# Nanobody interface changes against a Deinococcus PqqD family protein

The target is a PqqD family protein from Deinococcus.

Target sequence: MNQKYEVNPDVLVTDLDDELALLDPHTSRMYTLNAVGRAIWQALRVGGKREDQLVQVVTQEFDVAASQAQADIRTLLGDLDREGLVRRV

Starting nanobody, numbered sequentially along the chain: QVQLVESGGGLVQAGGSLRLSCAASRRGSRIVAMAWFRQAPGKEREFVAKIILPFDFTTYGDSVKGRFTISRDNAEYLVYLQMDSLKPEDTAVYYCAAQISSGLILQPIDYYYWGQGTQVTVSS

Computed backbone of the complex, before any changes:
Amino acid sequence: MNQKYEVNPDVLVTDLDDELALLDPHTSRMYTLNAVGRAIWQALRVGGKREDQLVQVVTQEFDVAASQAQADIRTLLGDLDREGLVRRV
Amino acid sequence: QVQLVESGGGLVQAGGSLRLSCAASRRGSRIVAMAWFRQAPGKEREFVAKIILPFDFTTYGDSVKGRFTISRDNAEYLVYLQMDSLKPEDTAVYYCAAQISSGLILQPIDYYYWGQGTQVTVSS
């Protein structure tokens, strides 16, 4: 799959220990990302990434099987896109 | 779990001021927002003020904007509601509420945990 994602630059971000807090200033909605979600978000901030590139980030940093990482990342990207926190590029 | 303890309620004359406090404690979860709601007899619960703690981002209900101020203590989960220029219409039970993060990969922060409430009565 060639689809790339990038973070929505309007989203406000701050550290919350090993997690990340996100605030959409247009909706006033708040979200948190745990340590895995934070790593994915930070990879997306560097530049647009495909799903397979994010799988590599997660499997290098966390003790998780590639198939499980792929399933989790696919779900996360879908949720982030639905909430307007990332965009397809 | 989250425990919330409100204090500072009481009787005050119109035009006066009162400060409510809410102390929150938690076990295993992080409190990420605290808010005040109020409910007068026969009315629905009304949003008063909210602070999103990681951002110090505050919002207010239209009926209290410019008169009430939410703030927090830097060292603990302790928030205050400063209520100035009080009116008889502000008479209500005031509830402290909190939102938590439970460590999901992505978590929308929607659910409130509620305190028991403290009575505020504003006399003419």
């Amino acid at each position: 799959m060639n689809q790339k994602y990038e973070v929505n630059p309007d989203v406000l971000v701050t550290d919350l220990d090993d997690e990340l807090a996100l605030l959409d200033p247009h909706t006033s909605r708040m979200y948190t990302l745990n340590a895995v979600g934070r790593a994915i978000w930070q990879a997306l901030r560097v530049g647009g990434k495909r799903e397979d590139q994010l799988v590599q980030v997660v499997t290098q940093e966390f003790d998780v099987a590639a198939s499980q990482a792929q399933a989790d990342i696919r779900t996360l990207l879908g949720d982030l896109d639905r909430e307007g926190l990332v965009r397809r590029v | 779990q989250v425990q919330l303890v409100e204090s500072g309620g009481g009787l005050v004359q119109a035009g006066g001021s009162l400060r409510l406090s809410c102390a929150a404690s938690r076990r295993g979860s992080r409190i990420v927002a605290m808010a005040w709601f109020r409910q007068a007899p026969g009315k629905e619960r009304e949003f008063v003020a909210k602070i999103i703690l990681p951002f110090d981002f505050t919002t207010y209900g239209d009926s209290v904007k410019g008169r009430f101020t939410i703030s927090r203590d830097n060292a603990e989960y302790l928030v205050y509601l400063q209520m100035d220029s009080l009116k008889p219409e502000d008479t209500a039970v005031y509830y402290c509420a909190a939102q938590i993060s439970s460590g999901l990969i992505l978590q929308p922060i929607d659910y409130y945990y509620w305190g028991q409430g403290t009575q505020v009565t504003v006399s003419s």

All structures and binding outcomes here are computed predictions, not measurements.

## CDR3 beside target T32 and N34

The first candidate changes S to L at binder position 101, where serine hydrogen-bonds to target T32 and rests against it. The change is predicted to render the binder less potent and is dropped. Leucine still touches T32 but lacks the hydroxyl, and binder G103 and L104 lose their backbone bonds to target N34. The serine probably helps seat the loop.

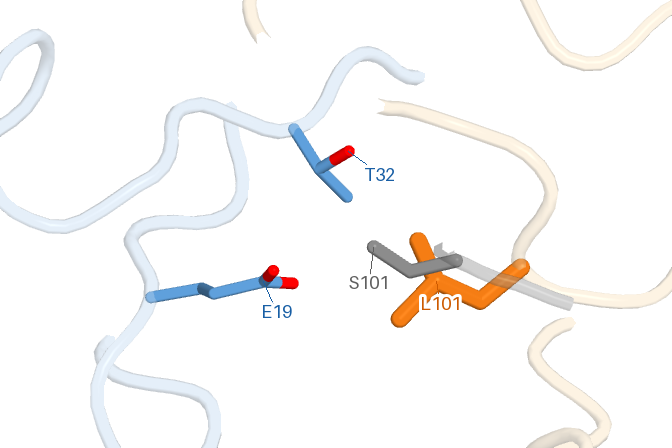
S to L at binder position 101, with the old side chain gray, the new one orange, and target E19 and T32 blue. Only one of the repeated predictions is pictured each time, with dashes for its possible hydrogen bonds; the text counts only contacts that most of the models share.

The next candidate changes Q to R at position 107, whose backbone pairs with that of target T32. This makes for a far worse predicted binder, so glutamine stays. Arginine only grazes target M30, Y31 and T32, and binder S101 also lets go of T32. The longer, charged side chain may disturb the pairing.

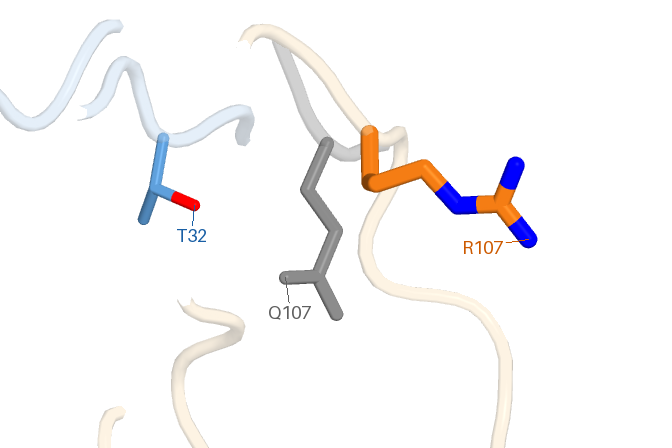
Q to R at binder position 107, beside target T32.

L to G at position 104 alters a residue that bonds backbone to backbone with target N34. The binding outlook is likely positive, and the change is carried forward. Glycine keeps the same bond, so the contacts do not explain the gain, though its conformational freedom may suit the loop.

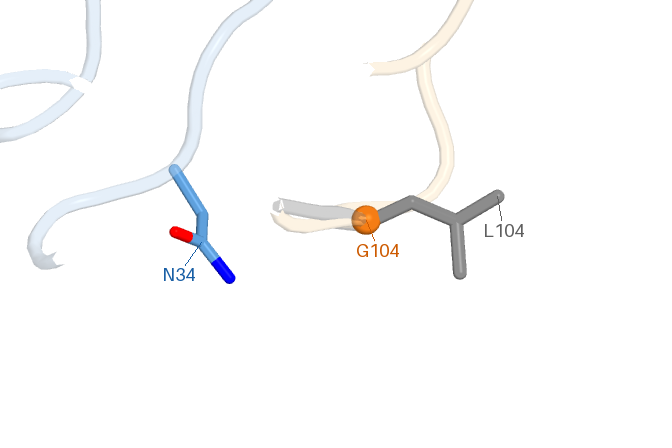
L to G at binder position 104, beside target N34.

## The CDR loops across the target's strands

F to W at position 57 replaces a CDR2 ring that lies against target L23. Relative to the best design so far, the modelled interaction is stronger, and tryptophan is kept. It retains L23, reaches target L12 and P25, and hydrogen-bonds to target S28. The indole's larger surface and NH donor plausibly suit this partly polar patch.

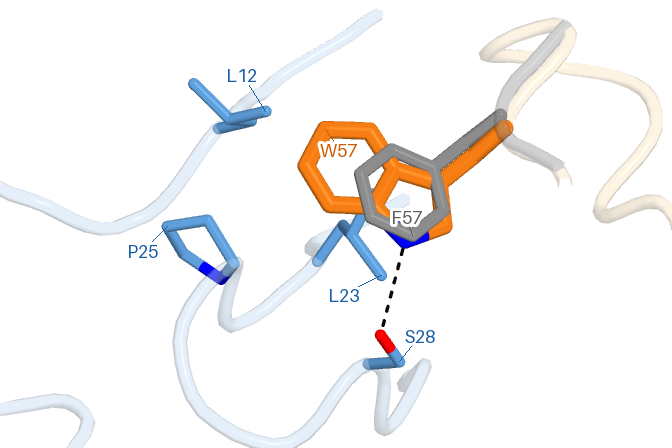
F to W at binder position 57, with target L12, L23, P25 and S28.

S to F at position 101 removes a serine that now hydrogen-bonds to target E19 and T32. This renders the binder less potent in the prediction and is set aside. The ring touches target L16, E19 and T32 but forms neither bond, and binder G103 and I105 lose their bonds to target N34. As with leucine, nonpolar bulk seems a poor substitute for a small hydroxyl.

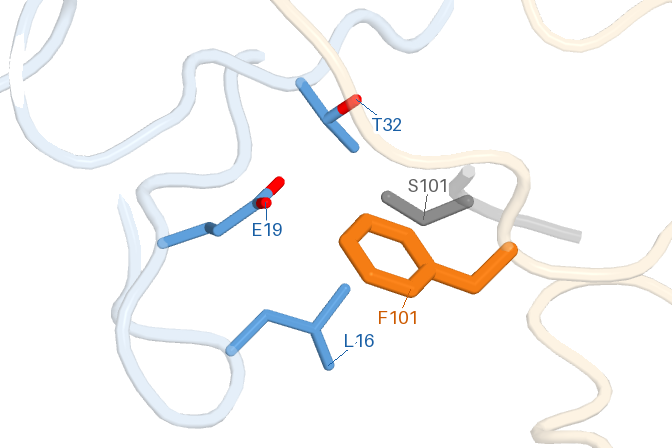
S to F at binder position 101, with target L16, E19 and T32.

In CDR2, I to S at position 52 shortens a side chain resting on target M30. The computed result is a far worse binder, and isoleucine stays. Serine hardly reaches M30, and binder W57 loses its bond to target S28. Position 52 may both cover the methionine and support the tryptophan.

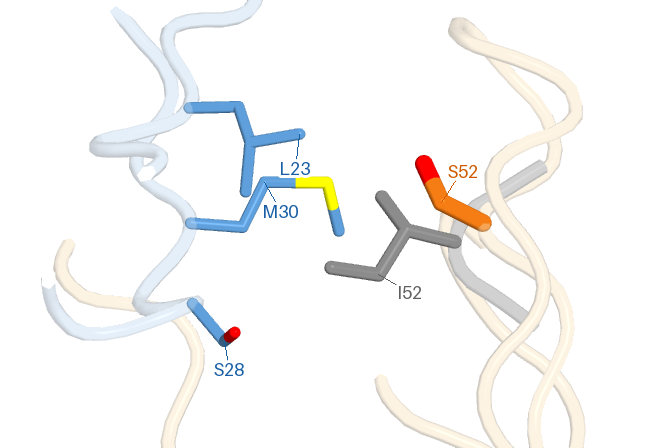
I to S at binder position 52, with target L23, S28 and M30.

In CDR1, V to A at position 32 trims another contact with target M30. The binding outlook is likely very negative, and valine is retained. The candidate cannot be placed reliably on the target, so lost hydrophobic packing is only a tentative explanation.

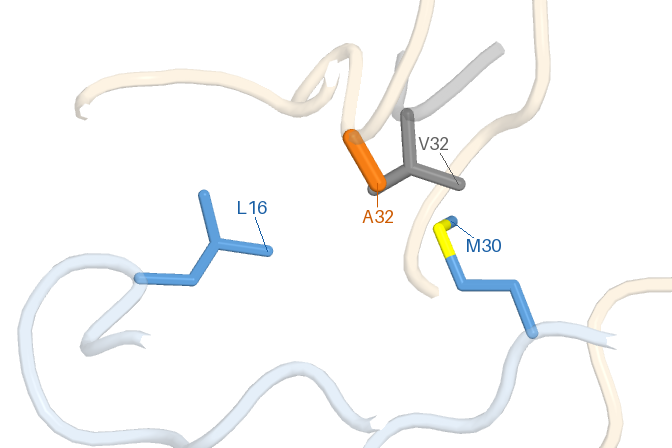
V to A at binder position 32, near target L16 and M30.

One candidate combines F to Y at position 55 with L to T at position 106. Binder F55 covers target L12 to T14 and A21 to L23, while binder L106 sits among target Y31, L33, L76, D79 and L80. Relative to the best design so far, the predicted interaction is much weaker, and neither change is kept. No dependable binding geometry emerges. Both changes bring a hydroxyl to largely nonpolar surroundings, and either could be responsible.

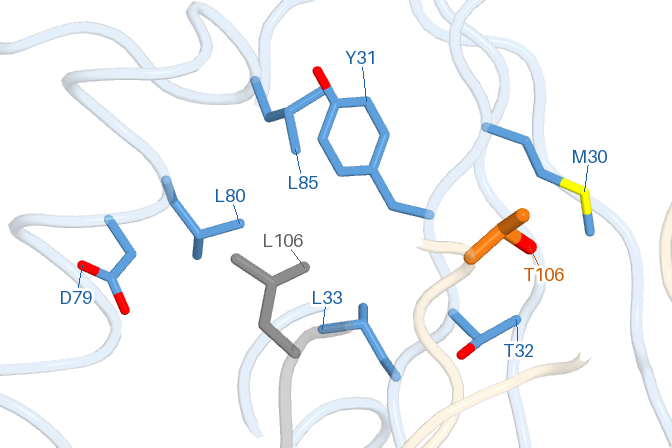
L to T at binder position 106, laid onto the earlier design's pose near target Y31, L33, D79 and L80.

I to G at position 52 removes the side chain that meets target M30. This is expected to render the binder far less potent and is discarded. Glycine makes no lasting contact, and binder W57 loses target L12, P25 and S28, again suggesting that position 52 props up the tryptophan.

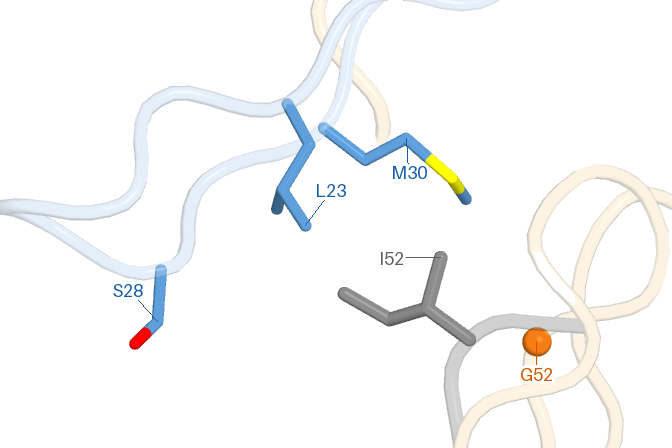
I to G at binder position 52, with target L23, S28 and M30.

Another candidate pairs F to Y at position 55 with L to F at position 106. The old residues occupy, respectively, the target's strands around T14 and L23 and its pocket between L33 and L80. The pair makes for a far worse modelled binder and is dropped. Binder Y55 keeps only target T14, and neighbouring P54 loses target A21 and M30. Binder F106 keeps the leucine's contacts and adds target E83 and L85. The losses point toward the tyrosine, but neither change is tested alone.

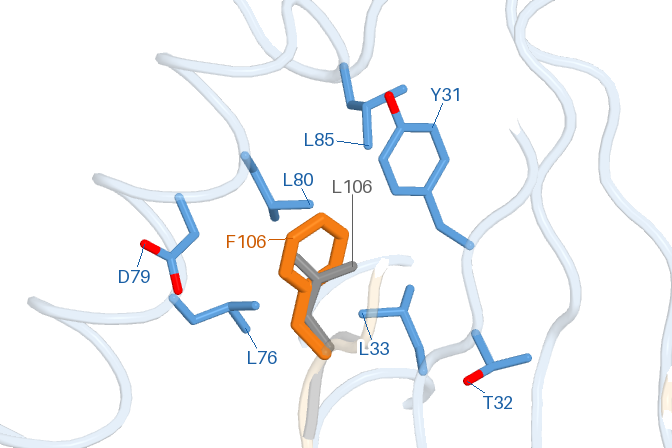
L to F at binder position 106, among target Y31, L33, L76, L80 and L85.

Q to R at position 107 is now tried with G104 and W57 in place, the glutamine still pairing with target T32. The binding outlook is likely negative, and glutamine remains. The backbone bond survives this time, but binder S101 and G103 again lose their bonds to target T32 and N34. Arginine appears to unsettle the surrounding loop.

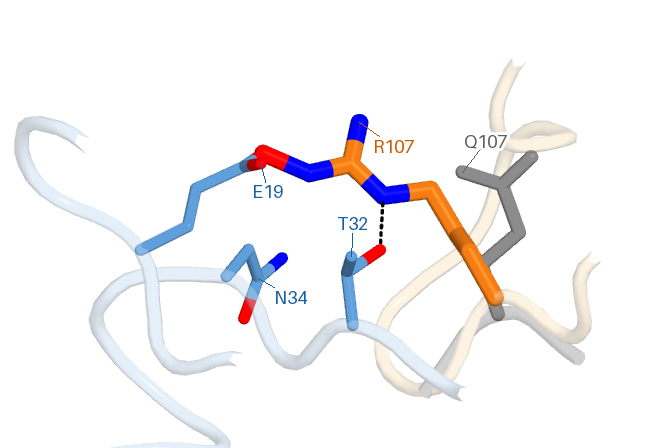
Q to R at binder position 107, with target E19, T32 and N34.

## The target's helices and the surface around its M30

The next candidate changes I to L at position 105 and Y to E at position 111. Binder I105 bonds to the backbone of target N34 and touches N34, D72 and L76, while binder Y111 has no persistent contact. The predicted interaction is stronger than for the best design so far, and both changes are carried forward. L105 keeps the backbone bond and lies against target V36, D72 and L76, whereas E111 makes no stable contact either. Leucine's shape may fit the helices better, but the two contributions are not separated.

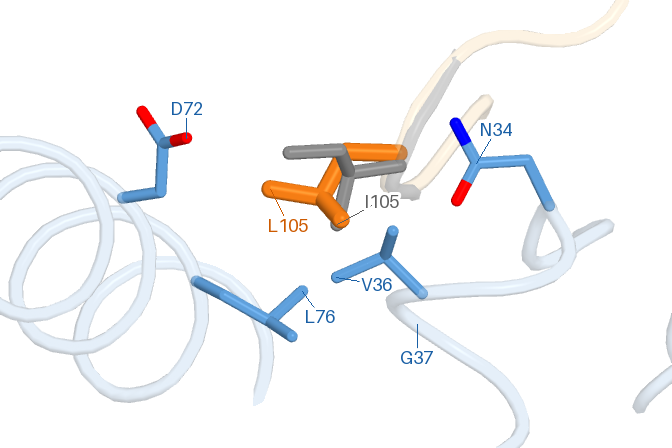
I to L at binder position 105, with target N34, V36, D72 and L76.

V to Y at position 32 comes together with I to G at position 109. Both old residues touch target M30, and I109 also bonds to its backbone and contacts target Y31 and T32. The pair is predicted to render the binder far less potent and is rejected. Tyrosine reaches target L16, M30 and T32 and hydrogen-bonds to E19, but glycine only brushes M30. Loosening of CDR3, crowding by tyrosine, or both may account for the result.

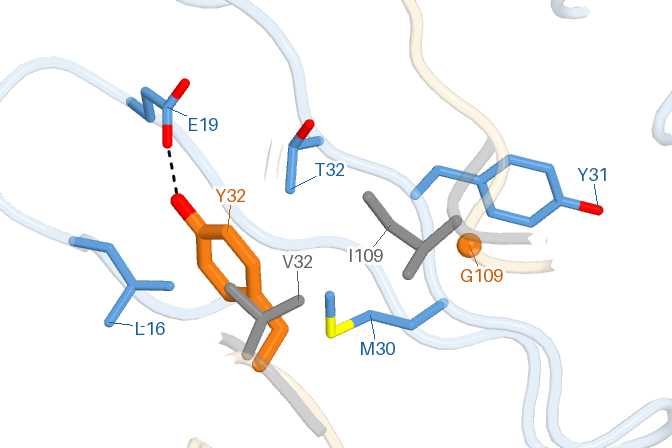
V to Y at binder position 32 and I to G at 109, with target L16, E19, M30, Y31 and T32.

I to N at position 52 puts an amide where isoleucine meets target M30. This makes for an essentially unchanged predicted binder, and isoleucine stays. Asparagine touches target L23 and M30, and binder W57 keeps its contacts. Set beside serine and glycine, this suggests that size matters more here than hydrophobicity.

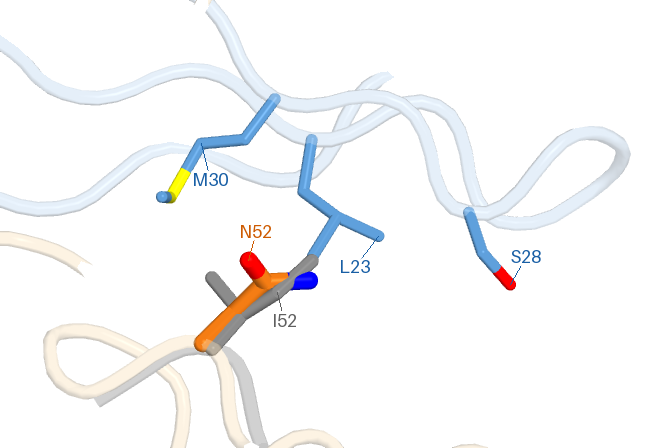
I to N at binder position 52, with target L23, S28 and M30.

I to L at position 109 moves the branch point of a side chain spanning target M30, Y31 and T32. The binding outlook is likely negative, and the change is dropped. Leucine keeps the backbone bond to M30 but loses T32, and the hydrogen bond from binder S101 to T32 gives way to one from Q107. Branching near the backbone may fit this strand better.

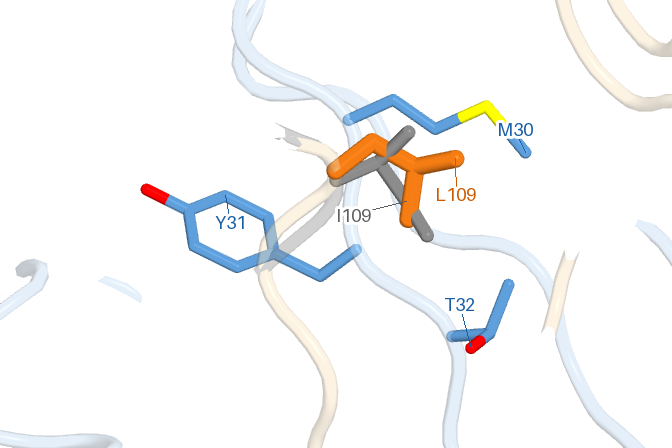
I to L at binder position 109, with target M30, Y31 and T32.

W to F at position 57 is combined with L to V at position 105. The tryptophan contacts target L12, L23, P25 and S28, and the leucine side chain meets target V36, D72 and L76. Relative to the best design so far, the computed interaction is weaker, and neither change is adopted. F57 retains only L23, while V105 keeps its backbone bond and touches target N34 and L76. Shorter reach probably costs binding, consistent with the earlier single change at 57, though valine's share is unknown.

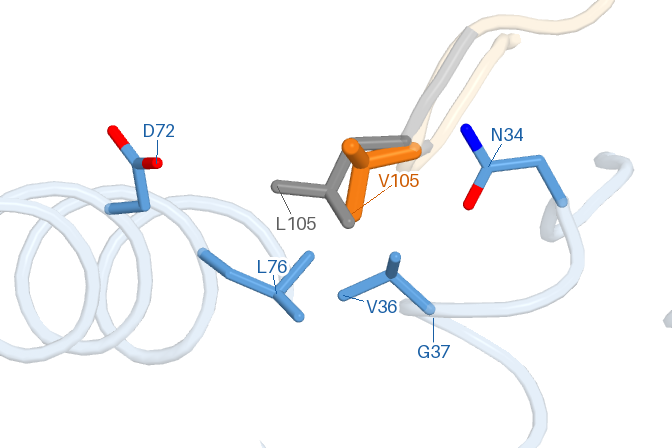
L to V at binder position 105, with target N34, V36, D72 and L76.

## The interface as a whole

The best design overall carries L to G at position 104, F to W at 57, I to L at 105 and Y to E at 111. It is predicted to bind far better than the starting nanobody, with a confidently modelled interface.

Final sequence: QVQLVESGGGLVQAGGSLRLSCAASRRGSRIVAMAWFRQAPGKEREFVAKIILPFDWTTYGDSVKGRFTISRDNAEYLVYLQMDSLKPEDTAVYYCAAQISSGGLLQPIDEYYWGQGTQVTVSS

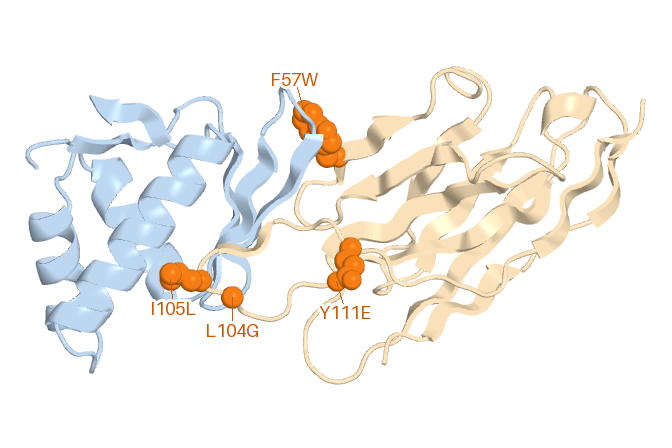
The final complex, with the target pale blue, the binder pale orange and the changed side chains as orange spheres.

The predictions favor a CDR3 whose backbone pairs with target M30, T32 and N34, supported by a small hydroxyl at binder position 101, glycine at 104, glutamine at 107 and isoleucine at 109. Leucines at 105 and 106 meet the target's helices. On the strands, the favored binder offers P54, aromatic F55 and W57, and enough bulk at 32 and 52 to cover target M30. Salt bridges from binder R30 to target D17 and E19, and from binder D110 to target R29, are present but untested.

The predictions disfavor large nonpolar residues at 101, arginine at 107, leucine at 109 and very small residues at 32 or 52. Tyrosine at 32 or 55, threonine or phenylalanine at 106, valine at 105 and glycine at 109 also warrant caution, although each is seen only alongside another change.